# Mutations in a minibinder against PTS fructose transporter subunit IIA

The target is PTS fructose transporter subunit IIA from Dielma fastidiosa.

Target sequence: MIGIAICTHSDFAQGLCNAVEMIAGPQEQLTALNFMGDIGLEEYGEQLKKAAEGFSDGCIFVTDLENATPFNAALMAIAYTDNVILSGASMPLMLELVIKRAGEGYTPESLAREVLQSHCDAVSLKTSREVFGS

Starting binder sequence: MSAMDRAAERVARFYQAAGQAERARKLLESAARHLGDYAEETGSPADERKFRSFLRLARRFFPDLEV

Predicted complex (target, then binder):
């Protein structure tokens, strides 16, 4: 099963793991890697590499923001591997990942591409006028 | 039921309760289609059993689901 490492500023990663398990039930190979700002990019990147090494079928890194420290650490961690990065963590993204990764025959890239294709509209807007007419 | 089937059932129930039945349908349909394609590719009885178990679950939510 492809592992998921959530890499975010602060403990958002842990909060996201907790929310996923509230809805989907307990999840193996789902790891939160909080970037608390108490260590540098290189040391944090080594934590990401170690987490990915624990996943025998490869890893998807899920980050909160593109080009921020967690994303750049993940770039270092995926170098010369088949692992990938999805940036823009959300509940719909995570729920689809944890269900579909339990299917056979995915690579980290093929799973990530399928999930990304399904989530182009994960953000929506509602107004009182649209729902209630005023 | 597999761990996959149990998790998918929980998520599908959650989406339906949240008024997002179309999201539940798309999730179950695409997952079932992948499992079916993989079982056909490998010809494995174990993969076929996984596909049929998941498809049966998906059809409990959406009886007209085709893959």
């Amino acid at each position: 099963m492809i592992g998921i490492a959530i890499c975010t500023h602060s403990d958002f990663a842990q909060g996201l793991c907790n929310a996923v398990e509230m809805i989907a039930g307990p999840q193996e190979q789902l790891t939160a890697l909080n970037f608390m700002g108490d260590i540098g990019l290189e040391e944090y990147g080594e934590q990401l590499k170690k987490a990915a090494e624990g996943f025998s079928d490869g890893c998807i890194f899920v980050t909160d923001l593109e080009n921020a420290t967690p994303f750049n650490a993940a770039l270092m961690a995926i170098a010369y591997t088949d692992n990938v990065i999805l940036s823009g963590a959300s509940m719909p993204l995570m729920l689809e990942l944890v269900i579909k990764r339990a299917g056979e025959g995915y690579t980290p890239e093929s799973l990530a591409r399928e999930v990304l294709q399904s989530h182009c509209d994960a953000v929506s807007l509602k107004t009182s006028r649209e729902v209630f007419g005023s | 039921m597999s761990a996959m089937d149990r998790a998918a059932e929980r998520v599908a129930r959650f989406y339906q309760a949240a008024g997002q039945a179309e999201r539940a349908r798309k999730l179950l349909e695409s997952a079932a289609r992948h499992l079916g394609d993989y079982a056909e590719e490998t010809g494995s009885p174990a993969d076929e059993r996984k596909f049929r178990s998941f498809l049966r679950l998906a059809r409990r939510f959406f009886p007209d689901l085709e893959v």

All structures and binding effects here are model predictions, and experiments might show otherwise.

## Step 1: R10D/K50G

Relative to the starting design, R10D/K50G probably binds much worse. Originally, binder R10 in helix 1 rests against target A24 and G25, while binder K50 in helix 3 forms a salt bridge with target E104 and a hydrogen bond to the A102 backbone. The variant has no reliable placement on the target. Both positive charges disappear together, so neither mutation can be singled out.

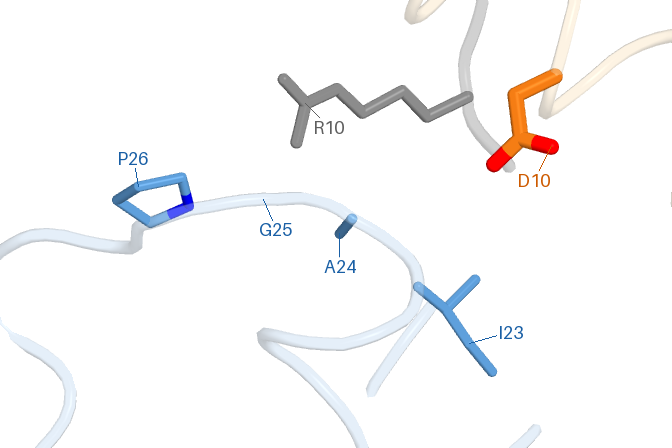
R10D laid onto the earlier design's pose near target I23, A24, G25 and P26, with the old side chain gray, the new one orange and target residues blue. Dashes in these pictures mark polar contacts in a single prediction; the text counts only contacts that most of the models share.

## Step 2: H34W

The H34W variant is predicted to bind far more weakly than the best design so far, still the starting sequence. Binder H34, in helix 2, hydrogen-bonds to the backbone of target E104 and lies against Y106. With tryptophan, no dependable pose emerges. The larger ring may be unable to fit this target loop while preserving the hydrogen bond.

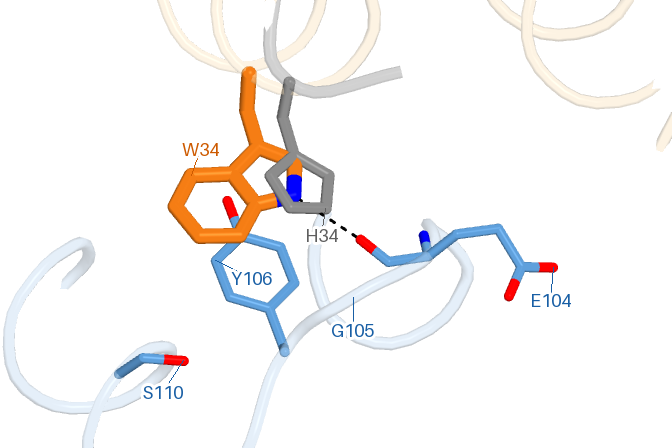
H34W beside target E104, G105, Y106 and S110.

## Step 3: F14M/L27A

F14M/L27A is likely very detrimental to binding. Before mutation, binder F14 in helix 1 covers target I23, and binder L27 in helix 2 touches target E96, I99 and K100. The variant's position on the target is uncertain. Losing an aromatic ring and most of a leucine plausibly weakens nonpolar packing, though the two effects cannot be separated.

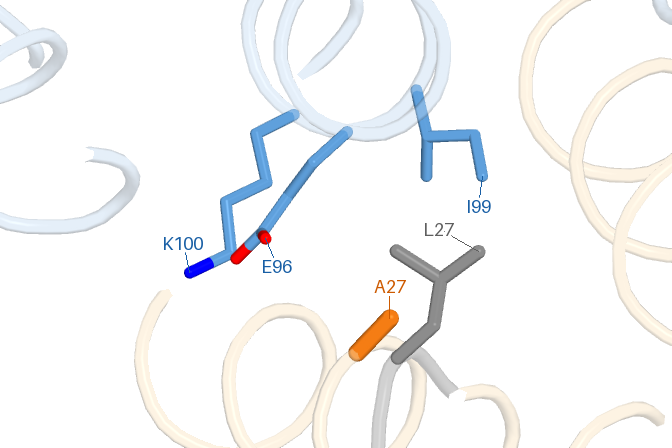
L27A beside target E96, I99 and K100.

## Step 4: K26R/D47S

The binder with K26R/D47S is a stronger predicted hit than the best design so far, and both mutations are carried forward. In binder helix 2, K26 has no persistent target contact, whereas R26 forms a salt bridge with target D121. In binder helix 3, D47 only grazes target E104, whereas S47 hydrogen-bonds to it. Serine may also relieve repulsion between two acids. Either mutation, or both, could supply the gain.

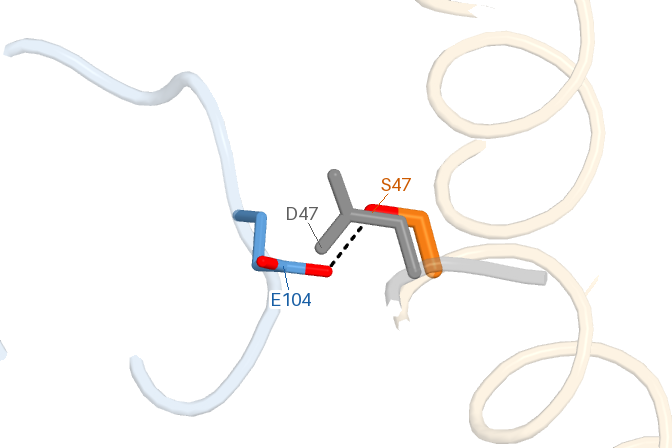
D47S beside target E104.

## Step 5: H34M/L35F

H34M/L35F is expected to lower affinity sharply. In the best design so far, binder H34 hydrogen-bonds to both the backbone of target E104 and Y106. Methionine makes neither bond, instead touching target K100, Y106 and E114. Binder position 35 goes from marginal contact with target G103 and E104 to packing against G103. The new packing may be a poor exchange for hydrogen bonds, although F35 could also contribute to the loss.

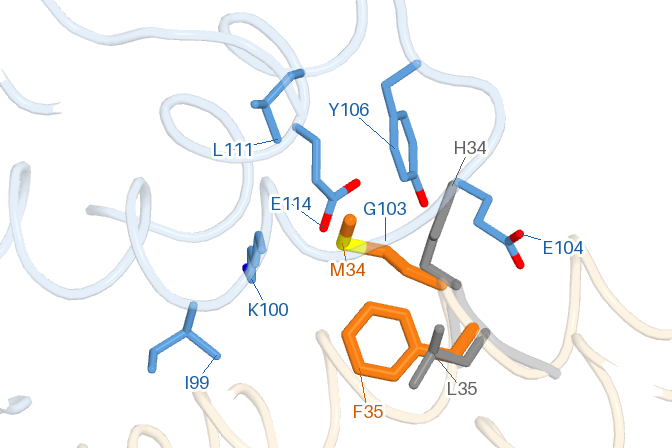
H34M/L35F near target K100, G103, E104, Y106 and E114.

## Step 6: L27M

For L27M, computed affinity declines from that of the best design so far. Binder L27 contacts target E96 and I99, but M27 retains only I99, and binder R23 loses its contact with target P92. The flexible, unbranched methionine may seat helix 2 less well than a branched side chain does.

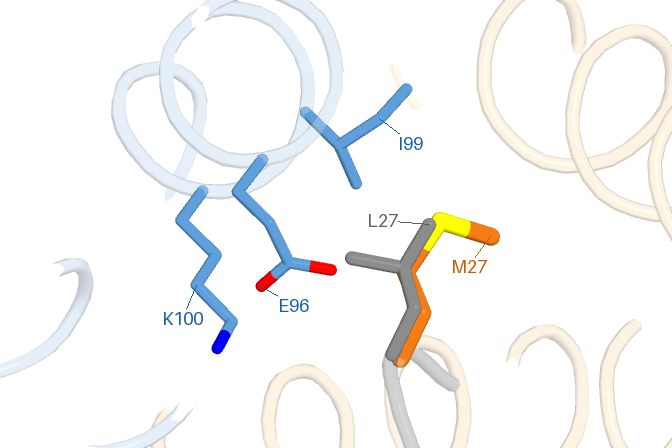
L27M beside target E96, I99 and K100.

## Step 7: S30Y/Y38H

Relative to the best design so far, S30Y/Y38H probably binds much worse. In helix 2, binder S30 hydrogen-bonds to target K100, and binder Y38 lies over target E104 and G105. The variant cannot be placed with confidence. Tyrosine may crowd the space that serine occupies, and histidine may cover the loop less well, but neither is tested alone.

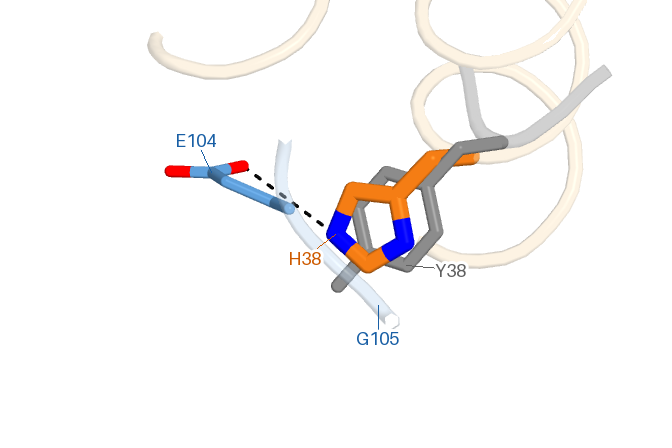
Y38H beside target E104 and G105.

## Step 8: L27V/L55F

The L27V/L55F variant shows stronger modelled binding and becomes the best design so far. Binder V27 keeps leucine's contacts with target E96 and I99, while position 55 in binder helix 3 has no lasting target contact as either residue. Binder M4 gains contact with target I99 and binder A31 with target K100, although binder H34 loses its hydrogen bond to target Y106. The shorter valine might let the helices settle differently, or F55 might act through the binder's own packing.

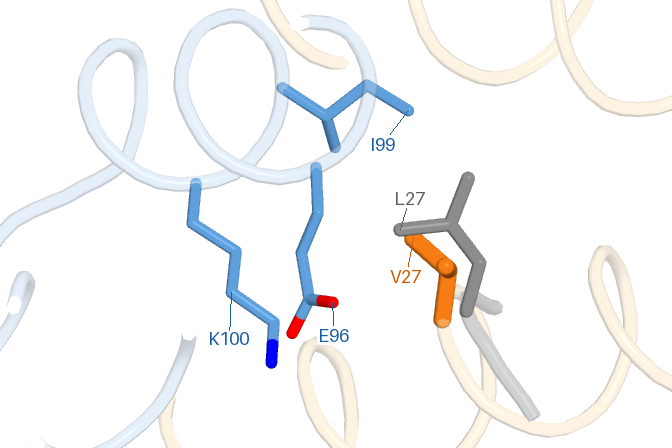
L27V beside target E96, I99 and K100.

## Step 9: A7I

A7I is likely beneficial for binding and is carried forward. Binder A7, in helix 1, just brushes target A24, Q27 and I99, whereas I7 packs against V98 and I99. Binder R10 gives up a hydrogen bond to the backbone of target M22 and its contact with G25. Better filling of the hydrophobic surface appears to outweigh those losses.

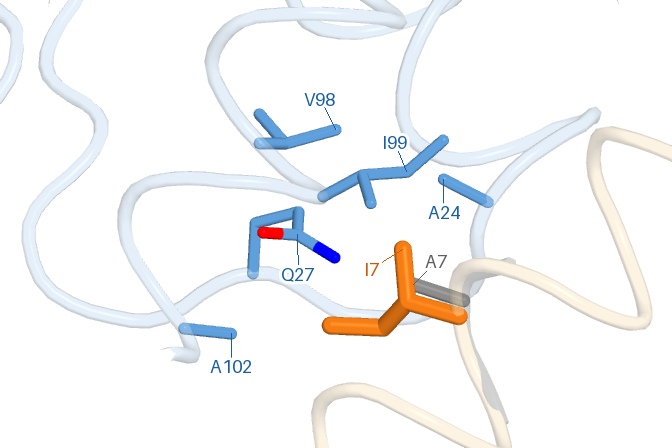
A7I among target A24, Q27, V98, I99 and A102.

## Step 10: A8M

The binder with A8M is a weaker predicted hit than the best design so far. Binder A8, in helix 1, sits against target I99, but the longer M8 hardly reaches that residue. Unlike its neighbour at position 7, this site seems to offer no useful space for a long side chain.

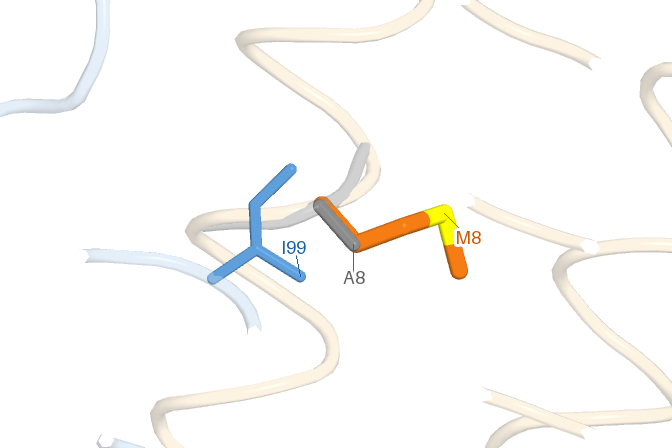
A8M beside target I99.

## Step 11: E66S

E66S is expected to leave affinity essentially intact and is not kept. Binder position 66 lies in a loop near the C terminus, and neither residue makes a sustained target contact. That probably explains why removing the charge matters so little.

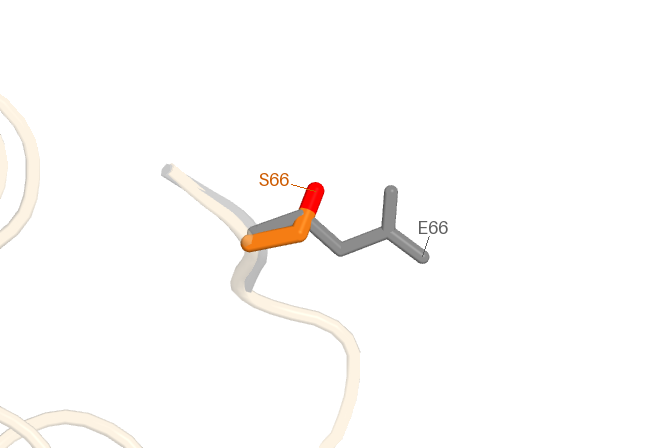
E66S, with no target residue close enough to be drawn.

## Step 12: V27L/Y38L

For V27L/Y38L, computed affinity falls steeply from that of the best design so far. Binder V27 now touches only target E96, and restoring leucine adds I99. Binder L38 still contacts target E104 and G105, as tyrosine does. However, binder A31 loses contact with target K100, and binder S47 loses its hydrogen bond to target E104. This suggests a shift in the interface that either mutation could cause.

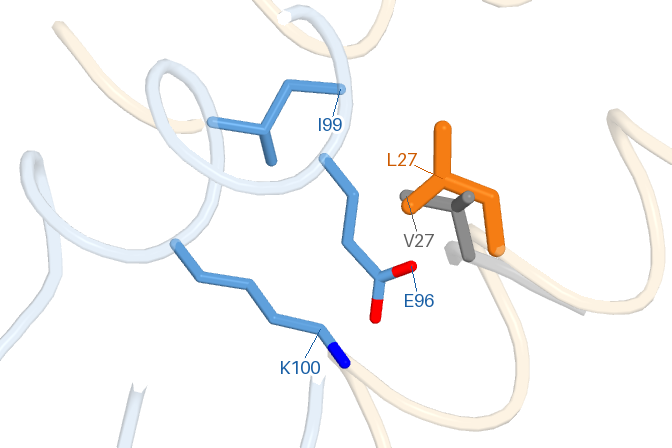
V27L beside target E96, I99 and K100.

## Step 13: R10E/Y38L

Relative to the best design so far, R10E/Y38L probably binds much worse. Binder R10 now hydrogen-bonds to the backbone of target I23 and rests on A24. Glutamate, which cannot donate that bond, only skims I23, and binder V11 also loses contact with target A24. Binder L38 again touches target E104 and G105. Y38L is shared with step 12, which casts suspicion on it without isolating its effect.

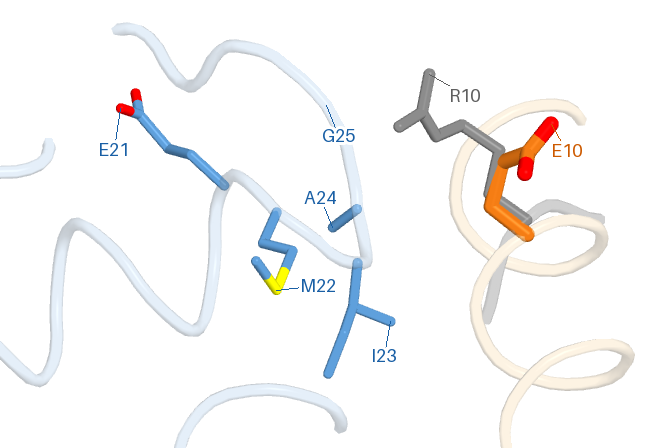
R10E near target E21, M22, I23, A24 and G25.

## Step 14: A3K

The A3K variant has modelled binding on par with the best design so far and is not kept. Binder A3, at the start of helix 1, has no regular target contact, while K3 forms a salt bridge with target E28. An ion pair at the edge of an interface may add little because water solvates both charges well.

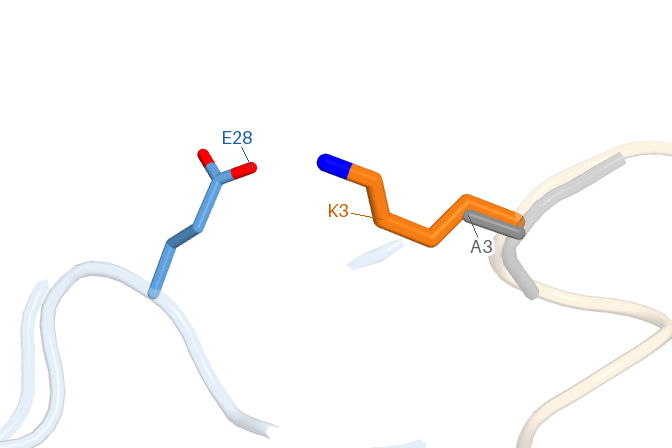
A3K beside target E28.

## Step 15: F14E

F14E is likely highly detrimental to binding. Binder position 14 touches target I23 as either residue, and the variant even gains contacts, between binder R10 and target I23 and between binder R26 and target D121. The contact pattern alone therefore does not explain the loss. A plausible cause is the cost of placing a carboxylate against a hydrophobic side chain that an aromatic ring previously covered.

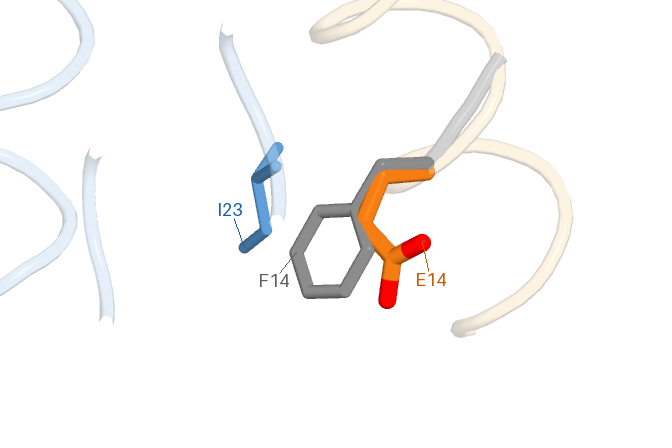
F14E beside target I23.

## Step 16: R10M/L35R

The binder with R10M/L35R is a far weaker predicted hit than the best design so far. Binder M10 preserves arginine's contact with target A24 but cannot form its hydrogen bond to the I23 backbone. Binder L35 grazes target E104, while R35 grazes I99, A102 and G103 without forming a salt bridge. Binder A31 also loses contact with target K100. The missing hydrogen bond and the unpaired charge could each be costly.

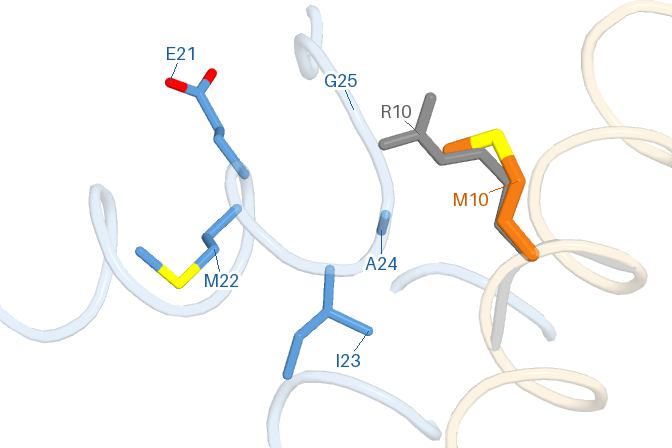
R10M near target E21, M22, I23, A24 and G25.

## Step 17: A8V/Y15E

A8V/Y15E is expected to lower affinity substantially. In the best design so far, binder A8 contacts target I99 and binder Y15 contacts target L95, both from helix 1. No trustworthy pose is obtained for the variant. Valine may crowd position 8, and glutamate is a poor partner for leucine, but their separate contributions are unknown.

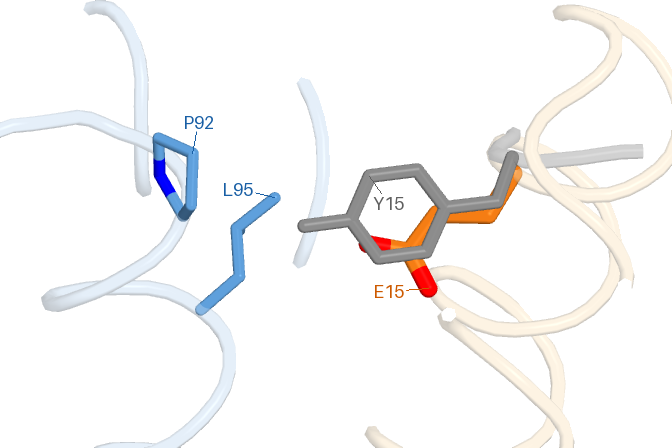
Y15E beside target P92 and L95.

## Step 18: L35T/K50T

For L35T/K50T, computed affinity drops markedly from that of the best design so far. Binder position 35 stays peripheral, trading a faint contact with target E104 for one with G103. Binder K50 lies along target E104 and forms a salt bridge with it, whereas the short, neutral T50 makes no stable target contact. Losing that ion pair is the more evident explanation, though L35T may contribute.

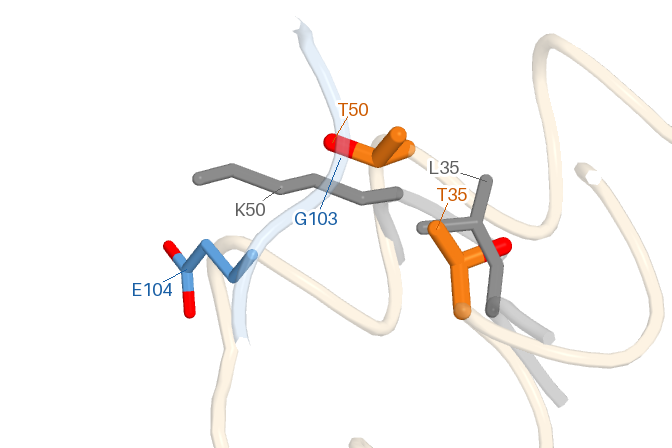
K50T/L35T near target G103 and E104.

## The final design and what the target favors

The overall best is the design from step 9, carrying A7I/K26R/L27V/D47S/L55F. It is predicted to bind far better than the starting design, and its interface is modelled with confidence.

Final binder sequence: MSAMDRIAERVARFYQAAGQAERARRVLESAARHLGDYAEETGSPASERKFRSFFRLARRFFPDLEV

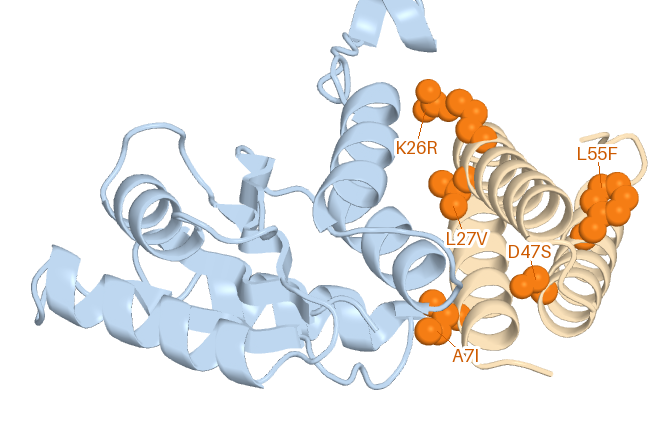
The whole final complex, with the target pale blue, the binder pale orange and side chains that differ from the start shown as orange spheres.

The predictions favor nonpolar coverage of target I23, A24, L95, V98 and I99 by binder helix 1. Binder M4, I7, A8 and V11 surround target I99, with isoleucine preferred over alanine at position 7 and alanine over methionine at position 8. Aromatic binder F14 and Y15 cover target I23 and L95, respectively, and binder R10 donates a hydrogen bond to the target I23 backbone.

In helix 2, the favored design has R23 against target P92, a compact branched V27 against target E96, and small S30 and A31 beside target K100. At the target loop from E104 to Y106, the predictions favor binder H34 for a backbone hydrogen bond and binder Y38 for ring packing. Helix 3 meets the charge of target E104 with a hydroxyl from binder S47 and a positive charge from binder K50.

The clearest binder substitutions to avoid are glutamate at position 14, tryptophan at 34 and methionine at 8 or 27, each unfavorable on its own in the predictions. Replacing binder R10, Y15, S30, L35, Y38 or K50 also looks risky, although that evidence comes only from paired mutations. A peripheral salt bridge, such as that from binder K3, brings no evident predicted gain.